# A helical minibinder against a DNA repair methyltransferase

An arginine on a target helix, able to offer a positive charge, hydrogen bonds and a long flank for packing, was the most distinctive residue of this site. The target was methylated-DNA--protein-cysteine methyltransferase from Panpulmonata, and the binder was a three-helix protein of 73 residues.

Target sequence: MEMANLIRNTQCKGKIFNFILTSPIGDIKITSCLDGLHSVMPCAEDDSNFSPDERRPVLLKPGQKDGNLVDCDPANKCFIWLKNYFTDRVASSDLPPLCNSVVKTDSFCAHALQLLPKAAPMGTTVTYKDLARLCGNEKACRAAGHAMATNPVALLIPCHRVITSSGGPGNYAHGKKNSTKIWLLKFEQGPLQGTCKHLR

Starting binder: MSEKEKKREELWDRLFELFTYLYRLKRNEKKRKYYNLIEKIELEVDNAFDEPPEEIEKVIEKYEKIYLKIISQ

A model of the two together, with the target as the first chain:
Amino acid sequence: MEMANLIRNTQCKGKIFNFILTSPIGDIKITSCLDGLHSVMPCAEDDSNFSPDERRPVLLKPGQKDGNLVDCDPANKCFIWLKNYFTDRVASSDLPPLCNSVVKTDSFCAHALQLLPKAAPMGTTVTYKDLARLCGNEKACRAAGHAMATNPVALLIPCHRVITSSGGPGNYAHGKKNSTKIWLLKFEQGPLQGTCKHLR
Amino acid sequence: MSEKEKKREELWDRLFELFTYLYRLKRNEKKRKYYNLIEKIELEVDNAFDEPPEEIEKVIEKYEKIYLKIISQ
């Protein structure tokens, strides 16, 4: 008997929309159904060619196969959220919904993702231990790290704000996007230079 | 991405799935007598994320069997 047969997730049966946006951190792909987001991720697999530009606008790239953002309400809300975030440094707590198929209910991952936006508002950080404690097991730091590495909706759920106890970036996206993480944390501090004791 | 890197990420996902089942089980009132055992297993599963792939596989196999035995009680 395989473990997967013991717990079933709801599979999404709806139409899936894909949109690609430009952004300061490179192109971002939004995947969504009409009920909620499935994924928000940088298009680049890793940071090998990471070349951020704060002045690059958040725009829908031309030639989109799935039409306009207004045809998919959760994707449109995500676009607006990202525009406000990069343009004005505003991280609204009013997040687009996630599709029920994306994260197993009543799981460590679901709890970590739900708690993180409030626990680590813009301009702040928390440790993996802090996040594990909030989820009910302060000893589960590595599981917290994996939950952050598999976050389906980057930026909206701010896993880049989770750092090691020594103040380092840890293994953002299993170590593949540490430069993106460092840039985002610096960006969130604003235009003024300040001391960041949580970054190395 | 190399096949070795792909295999490691697959093992991390499987290990995390096992952690998720233990996490839920620790909160199951009908299995409360296993709480200390489940918490110990949770820690060993968490520590295994840092281990080589062959050790991760051993941890998964061992504790999937124990998990299934607990839920069958």
């Amino acid at each position: 008997m395989e473990m997967a047969n013991l717990i079933r997730n709801t599979q999404c049966k709806g139409k899936i929309f894909n949109f690609i946006l430009t952004s300061p951190i490179g192109d971002i792909k939004i995947t969504s159904c009409l009920d909620g987001l499935h994924s928000v991720m940088p298009c680049a697999e890793d940071d090998s060619n990471f070349s951020p530009d704060e002045r690059r606008p958040v725009l829908l790239k031309p030639g989109q196969k799935d039409g306009n953002l207004v045809d998919c309400d959760p994707a449109n809300k995500c676009f607006i959220w990202l525009k406000n975030y990069f343009t004005d440094r505003v991280a609204s707590s009013d997040l687009p919904p996630l599709c029920n198929s994306v994260v197993k209910t009543d799981s460590f991952c679901a709890h970590a993702l739900q708690l993180l936006p409030k626990a680590a508002p813009m301009g702040t950080t928390v440790t993996y231990k802090d996040l594990a404690r909030l989820c009910g097991n302060e000893k589960a730091c590595r599981a917290a790290g994996h939950a952050m590495a598999t976050n389906p909706v980057a930026l909206l759920i701010p896993c880049h704000r989770v750092i090691t106890s020594s103040g380092g970036p840890g293994n953002y996206a299993h170590g593949k996007k540490n430069s993106t993480k460092i840039w985002l944390l610096k960006f969130e501090q604003g235009p003024l230079q300040g001391t960041c004791k949580h970054l190395r | 991405m190399s096949e070795k890197e792909k295999k490691r990420e697959e093992l991390w996902d499987r290990l995390f799935e096992l952690f998720t089942y233990l996490y839920r089980l620790k909160r199951n009132e009908k299995k409360r007598k296993y709480y200390n055992l489940i918490e110990k297993i949770e820690l060993e599963v968490d520590n295994a994320f840092d281990e080589p792939p062959e050790e991760i596989e051993k941890v998964i196999e061992k504790y999937e069997k124990i998990y299934l035995k607990i839920i069958s009680q």

All structures and binding effects here were inferred by computation, not observed. Binder helix 2 lay against that arginine, Arg142, while helix 1 ran past target Phe108 and His146, and helix 3 reached target Met3. Each variant was made from, and compared with, the best design so far, called the reference.

## K26R, N47H and F49E

Binder Lys26 grazed target Gly136 and Asn137, Asn47 hydrogen-bonded to target Arg142, and Phe49 packed against Arg142 and His146. The variant was predicted to underperform the reference. It gave no reliable pose, so no single mutation could be blamed.

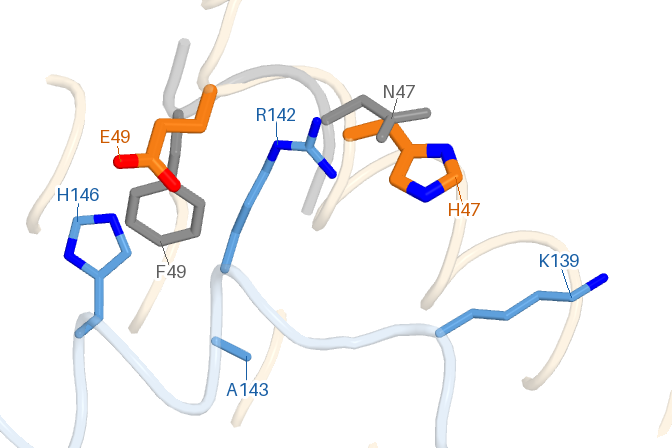
F49E and N47H near target Arg142 and His146, with old side chains gray, new ones orange and target residues blue. In every panel, a dashed line is a polar contact in that particular model; the text counts only contacts that most of the models share.

## Y67F

Tyr67, on binder helix 3, rested on target Met3 and Leu6. Removing its hydroxyl looked like a step backward in the prediction. The placement became uncertain, leaving no contacts to explain why.

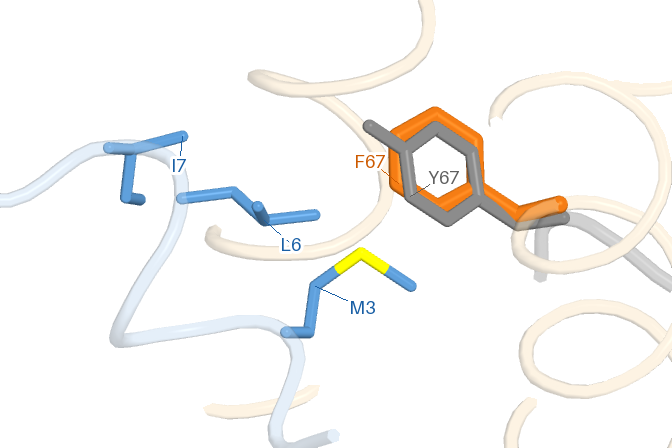
Y67F beside target Met3, Leu6 and Ile7.

## W12Y

Trp12, on binder helix 1, packed against target His174. The mutation was computed to be unfavorable. No dependable pose emerged, though the smaller ring may have covered the histidine less well.

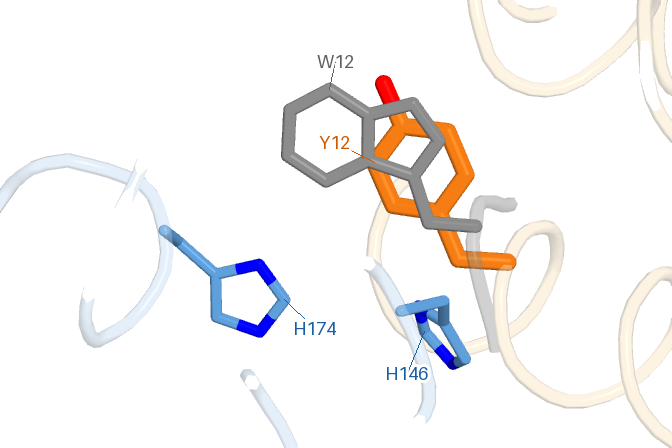
W12Y beside target His146 and His174.

## E42M

Glu42, on binder helix 2, hydrogen-bonded to target Asn137. The mutant was predicted to outperform the reference and replaced it.

Met42 only brushed Asn137. Elsewhere, binder Tyr23 gained packing on Asn137 and Phe49 on target Ala143, while Thr20 eased away from target Ser107. The benefit may have come from this resettling, since the methionine itself touched so little.

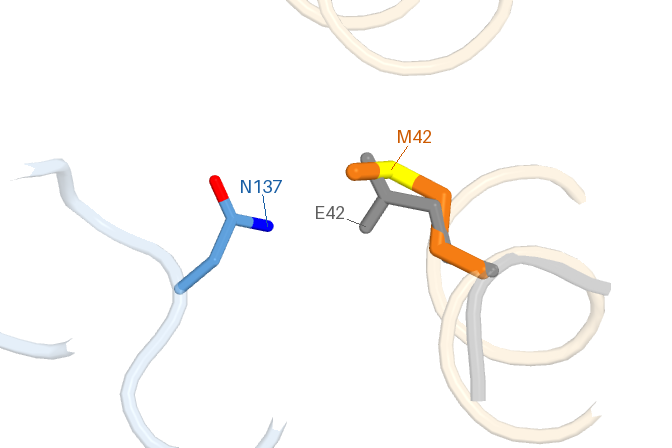
E42M beside target Asn137.

## F19W, R27K and D50V

Binder Phe19 packed on target Phe108, Ala140 and Ala143, while Arg27 and Asp50 formed salt bridges with target Asp106 and Arg142, respectively. The modelled result was a large step backward, with no trustworthy pose. Crowding by tryptophan and loss of the aspartate's charge were both plausible causes.

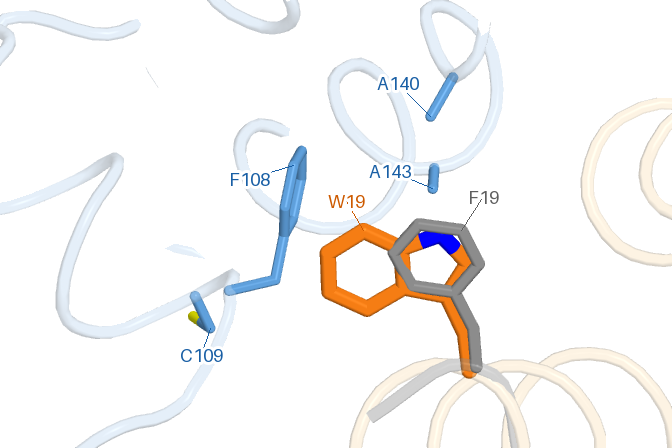
F19W, laid onto the earlier design's pose, near target Phe108, Ala140 and Ala143.

## F16D

Phe16, on binder helix 1, lay among target Phe108, Cys109, Ala143, His146 and Ala147. Aspartate was predicted to be unfavorable. The binder could not be placed with confidence, probably because burying a charge in this largely nonpolar patch is costly.

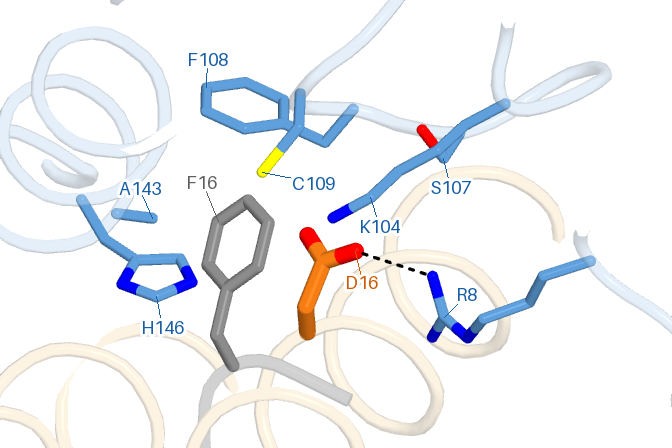
F16D among target Phe108, Cys109, Ala143 and His146.

## F16M, T20N and Y67F

Binder Phe16 occupied that same patch, Thr20 skimmed target Ser107, and Tyr67 touched target Met3. This set was predicted to outperform the reference by far and was carried forward.

Met16 kept the patch contacts except Phe108. Asn20 packed on Ser107 and hydrogen-bonded to the backbone of target Phe108 and Cys109, while Phe67 had no steady partner. An amide suits exposed backbone, and flexible methionine may have made room for it. Y67F had lost alone, which pointed toward the helix 1 pair, although neither was isolated.

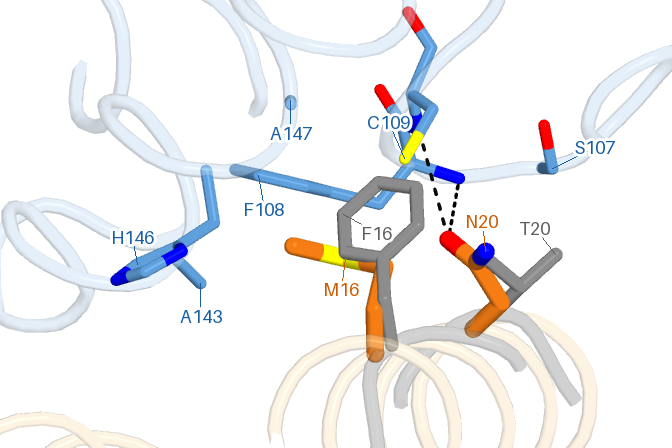
F16M and T20N near target Ser107, Phe108, Cys109 and Ala143.

## E9K, M16I and F49L

Binder Glu9 touched target His174 and formed a salt bridge with Lys176. Met16 filled the nonpolar patch, and Phe49 packed on target Arg142, Ala143 and His146. In the prediction, the variant looked like a major step backward.

Lys9 lost both partners, Ile16 retained only His146, and Leu49 kept the old contacts. Charge reversal beside a lysine and the poorer reach of branched isoleucine were the likelier causes.

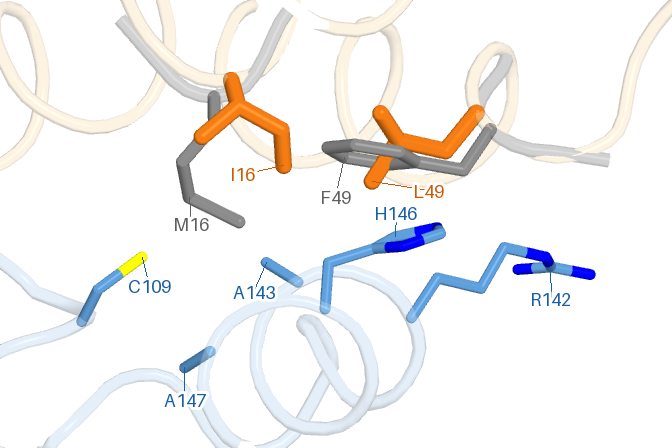
M16I and F49L near target Cys109, Arg142, Ala143 and His146.

## E9D, M16F and L43Q

Binder Glu9 and Met16 sat as before, and Leu43 grazed target Lys139. The combination was computed to be strongly unfavorable.

Asp9 lost steady contact despite keeping the charge, suggesting that length mattered. Phe16 touched target Cys109, His146 and Ala147 but missed Ala143, and Gln43 packed on Lys139.

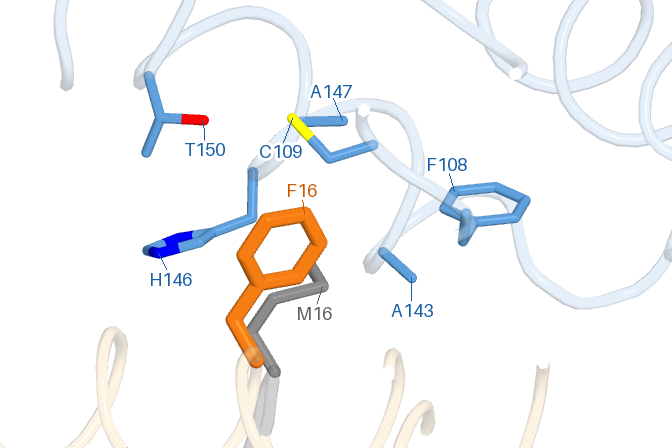
M16F among target Cys109, Ala143, His146 and Ala147.

## Y21M and L43D

Binder Tyr21 by then had no stable partner, and Leu43 still only grazed target Lys139. The pair was predicted to outperform the reference and became the new one.

Met21 packed on target Met3, Leu6 and Ile7, and Asp43 formed a salt bridge with Lys139. Binder Arg27 also regained its bridge to target Asp106. Both mutations matched their surroundings chemically, so either could have contributed.

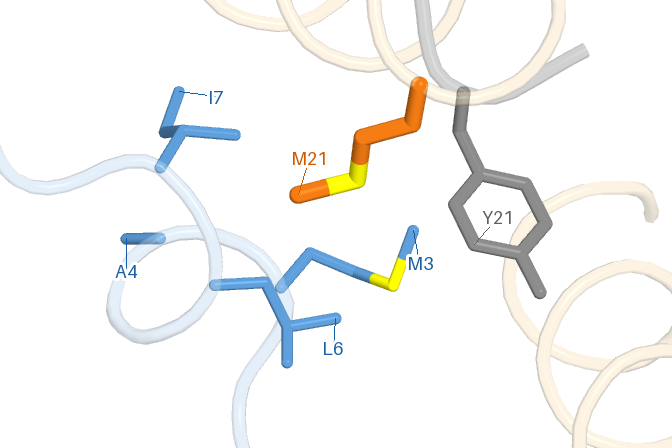
Y21M beside target Met3, Leu6 and Ile7.

## Y23R and F49Y

Binder Tyr23 packed on target Ser107 and Phe108 and hydrogen-bonded to His111 and the Cys135 backbone. Phe49 lay on target Arg142, Ala143 and His146. The modelled outcome was a large setback.

Arg23 kept Phe108 and bridged to target Asp106 but gave up tyrosine's hydrogen bonds, and binder Asn20 lost its bond to target Cys109. Because Tyr49 preserved its contacts, position 23 was the likelier cause.

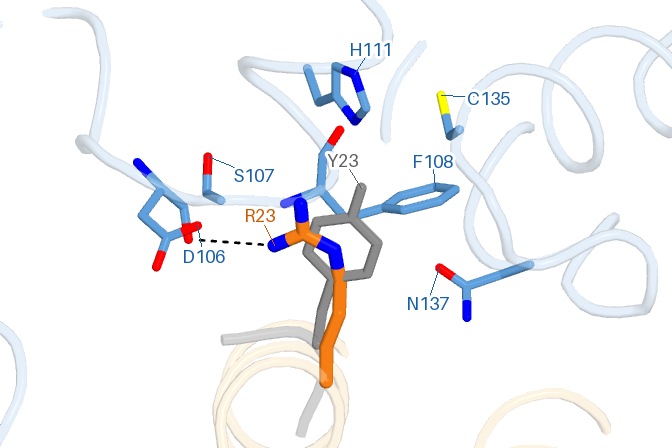
Y23R near target Asp106, Phe108, His111 and Cys135.

## F67V

Binder Phe67 touched target Met3 in the current reference. Valine had essentially no predicted effect and was not adopted. It made no lasting contact, suggesting that the ring contributed little at this edge.

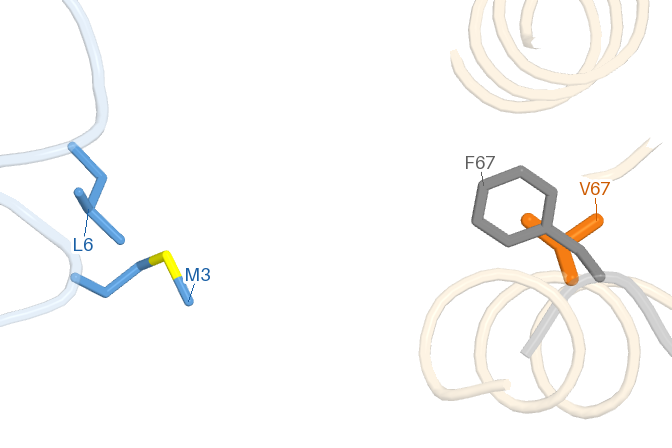
F67V beside target Met3 and Leu6.

## R24Q and F49P

Binder Arg24 packed on target Asp106, and Phe49 on target Arg142, Ala143 and His146. The pair was predicted to underperform the reference by a wide margin.

Gln24 touched Asp106 and Ser107, but Pro49 lost contact. Binder Glu9 and Trp12 also lost their partners, although Trp12 picked up Arg142. Proline, lacking both an aromatic face and a backbone NH, may have disturbed the end of helix 2.

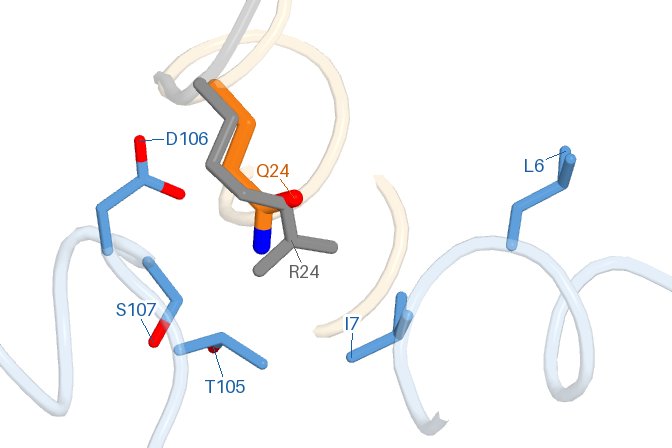
R24Q near target Thr105, Asp106 and Ser107.

## F19V, R24N and D46Y

Binder Phe19 covered target Phe108, Ala140 and Ala143, and Arg24 touched target Asp106. Asp46 formed a salt bridge with target Arg142 and hydrogen-bonded to the Arg142 and Ala143 backbone. The variant looked like a step backward in the model.

Val19 reached only Phe108, and Asn24 bonded to the Asp106 backbone. Tyr46 packed on target Asn137, Lys139, Ala140 and Ala143, which apparently did not compensate for the lost polar contacts and the smaller residue at 19.

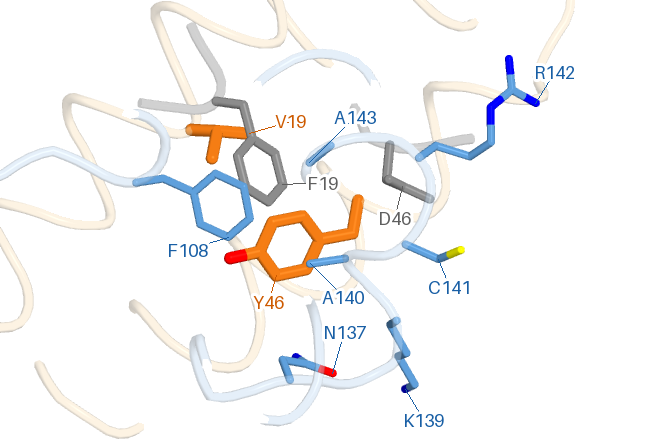
D46Y and F19V near target Phe108, Ala140, Arg142 and Ala143.

## N20V and D46Y

Binder Asn20 bonded to the target backbone at Phe108 and Cys109, and Asp46 at Arg142 and Ala143. The pair was computed to be strongly unfavorable, and no convincing pose was found. Valine's side chain cannot hydrogen-bond and tyrosine lacks the charge, so two anchors were probably lost together.

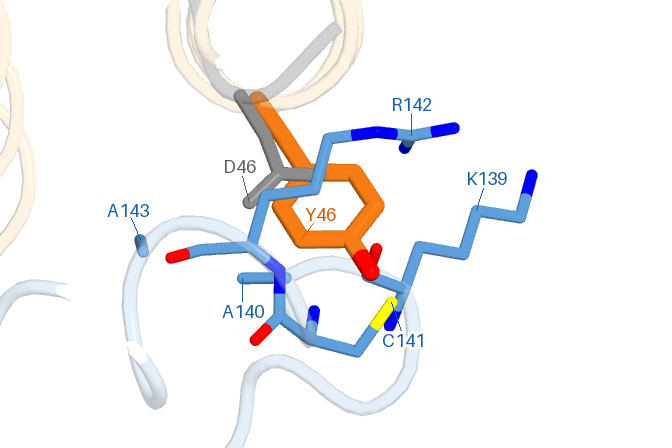
D46Y, laid onto the earlier design's pose, near target Ala140, Arg142 and Ala143.

## F19N, R24H and D46S

Binder Phe19, Arg24 and Asp46 again contacted target Phe108, Asp106 and Arg142, respectively. The set was predicted to fall far short of the reference. Its pose was unresolved, but losing both a nonpolar ring and a salt bridge offered a plausible reason.

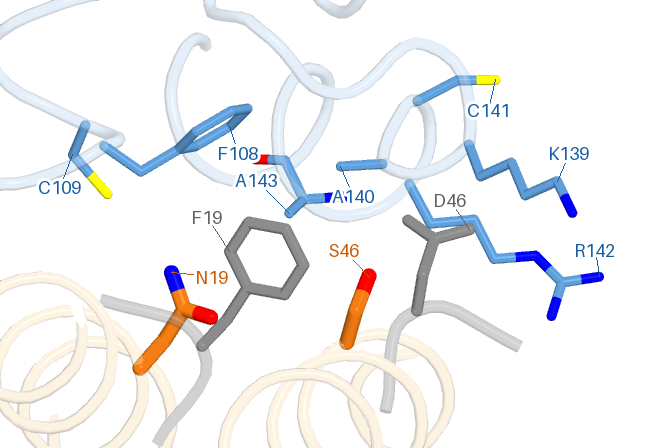
D46S and F19N near target Phe108, Ala140, Arg142 and Ala143.

## What the predictions favored

The best design carried F16M, T20N, Y21M, E42M, L43D and Y67F. It had a confidently modelled interface and was predicted to be far better than the start.

Final binder: MSEKEKKREELWDRLMELFNMLYRLKRNEKKRKYYNLIEKIMDEVDNAFDEPPEEIEKVIEKYEKIFLKIISQ

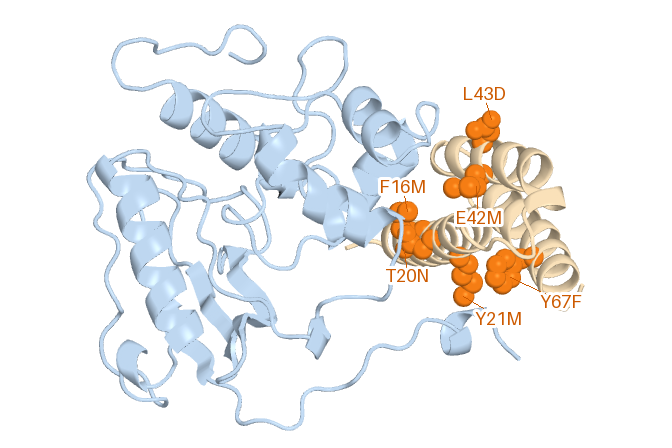
The final complex, with the target pale blue, the binder pale orange and side chains that differ from the start as orange spheres.

On binder helix 1, the predictions favored nonpolar packing: Met16 against target Cys109 and Ala143, Phe19 against Phe108, Met21 against Met3, Leu6 and Ile7, and Trp12 against His146 and His174. They also favored well-placed hydrogen bonds, from binder Asn20 to the target backbone and from Tyr23 to His111 and Cys135.

Acids suited the target's basic residues, with binder Glu9 facing Lys176, Asp43 facing Lys139, and Asp46 and Asp50 facing Arg142, beside the ring of binder Phe49. Methionine was preferred to glutamate at 42, while 67 accepted phenylalanine or valine.

The clearest things to avoid were aspartate at 16 and tyrosine at 12. With less certainty, because the mutations came in groups, the predictions also argued against proline at 49, shortening or reversing the charge of Glu9, and replacing Phe19, Asn20, Tyr23 or Asp46.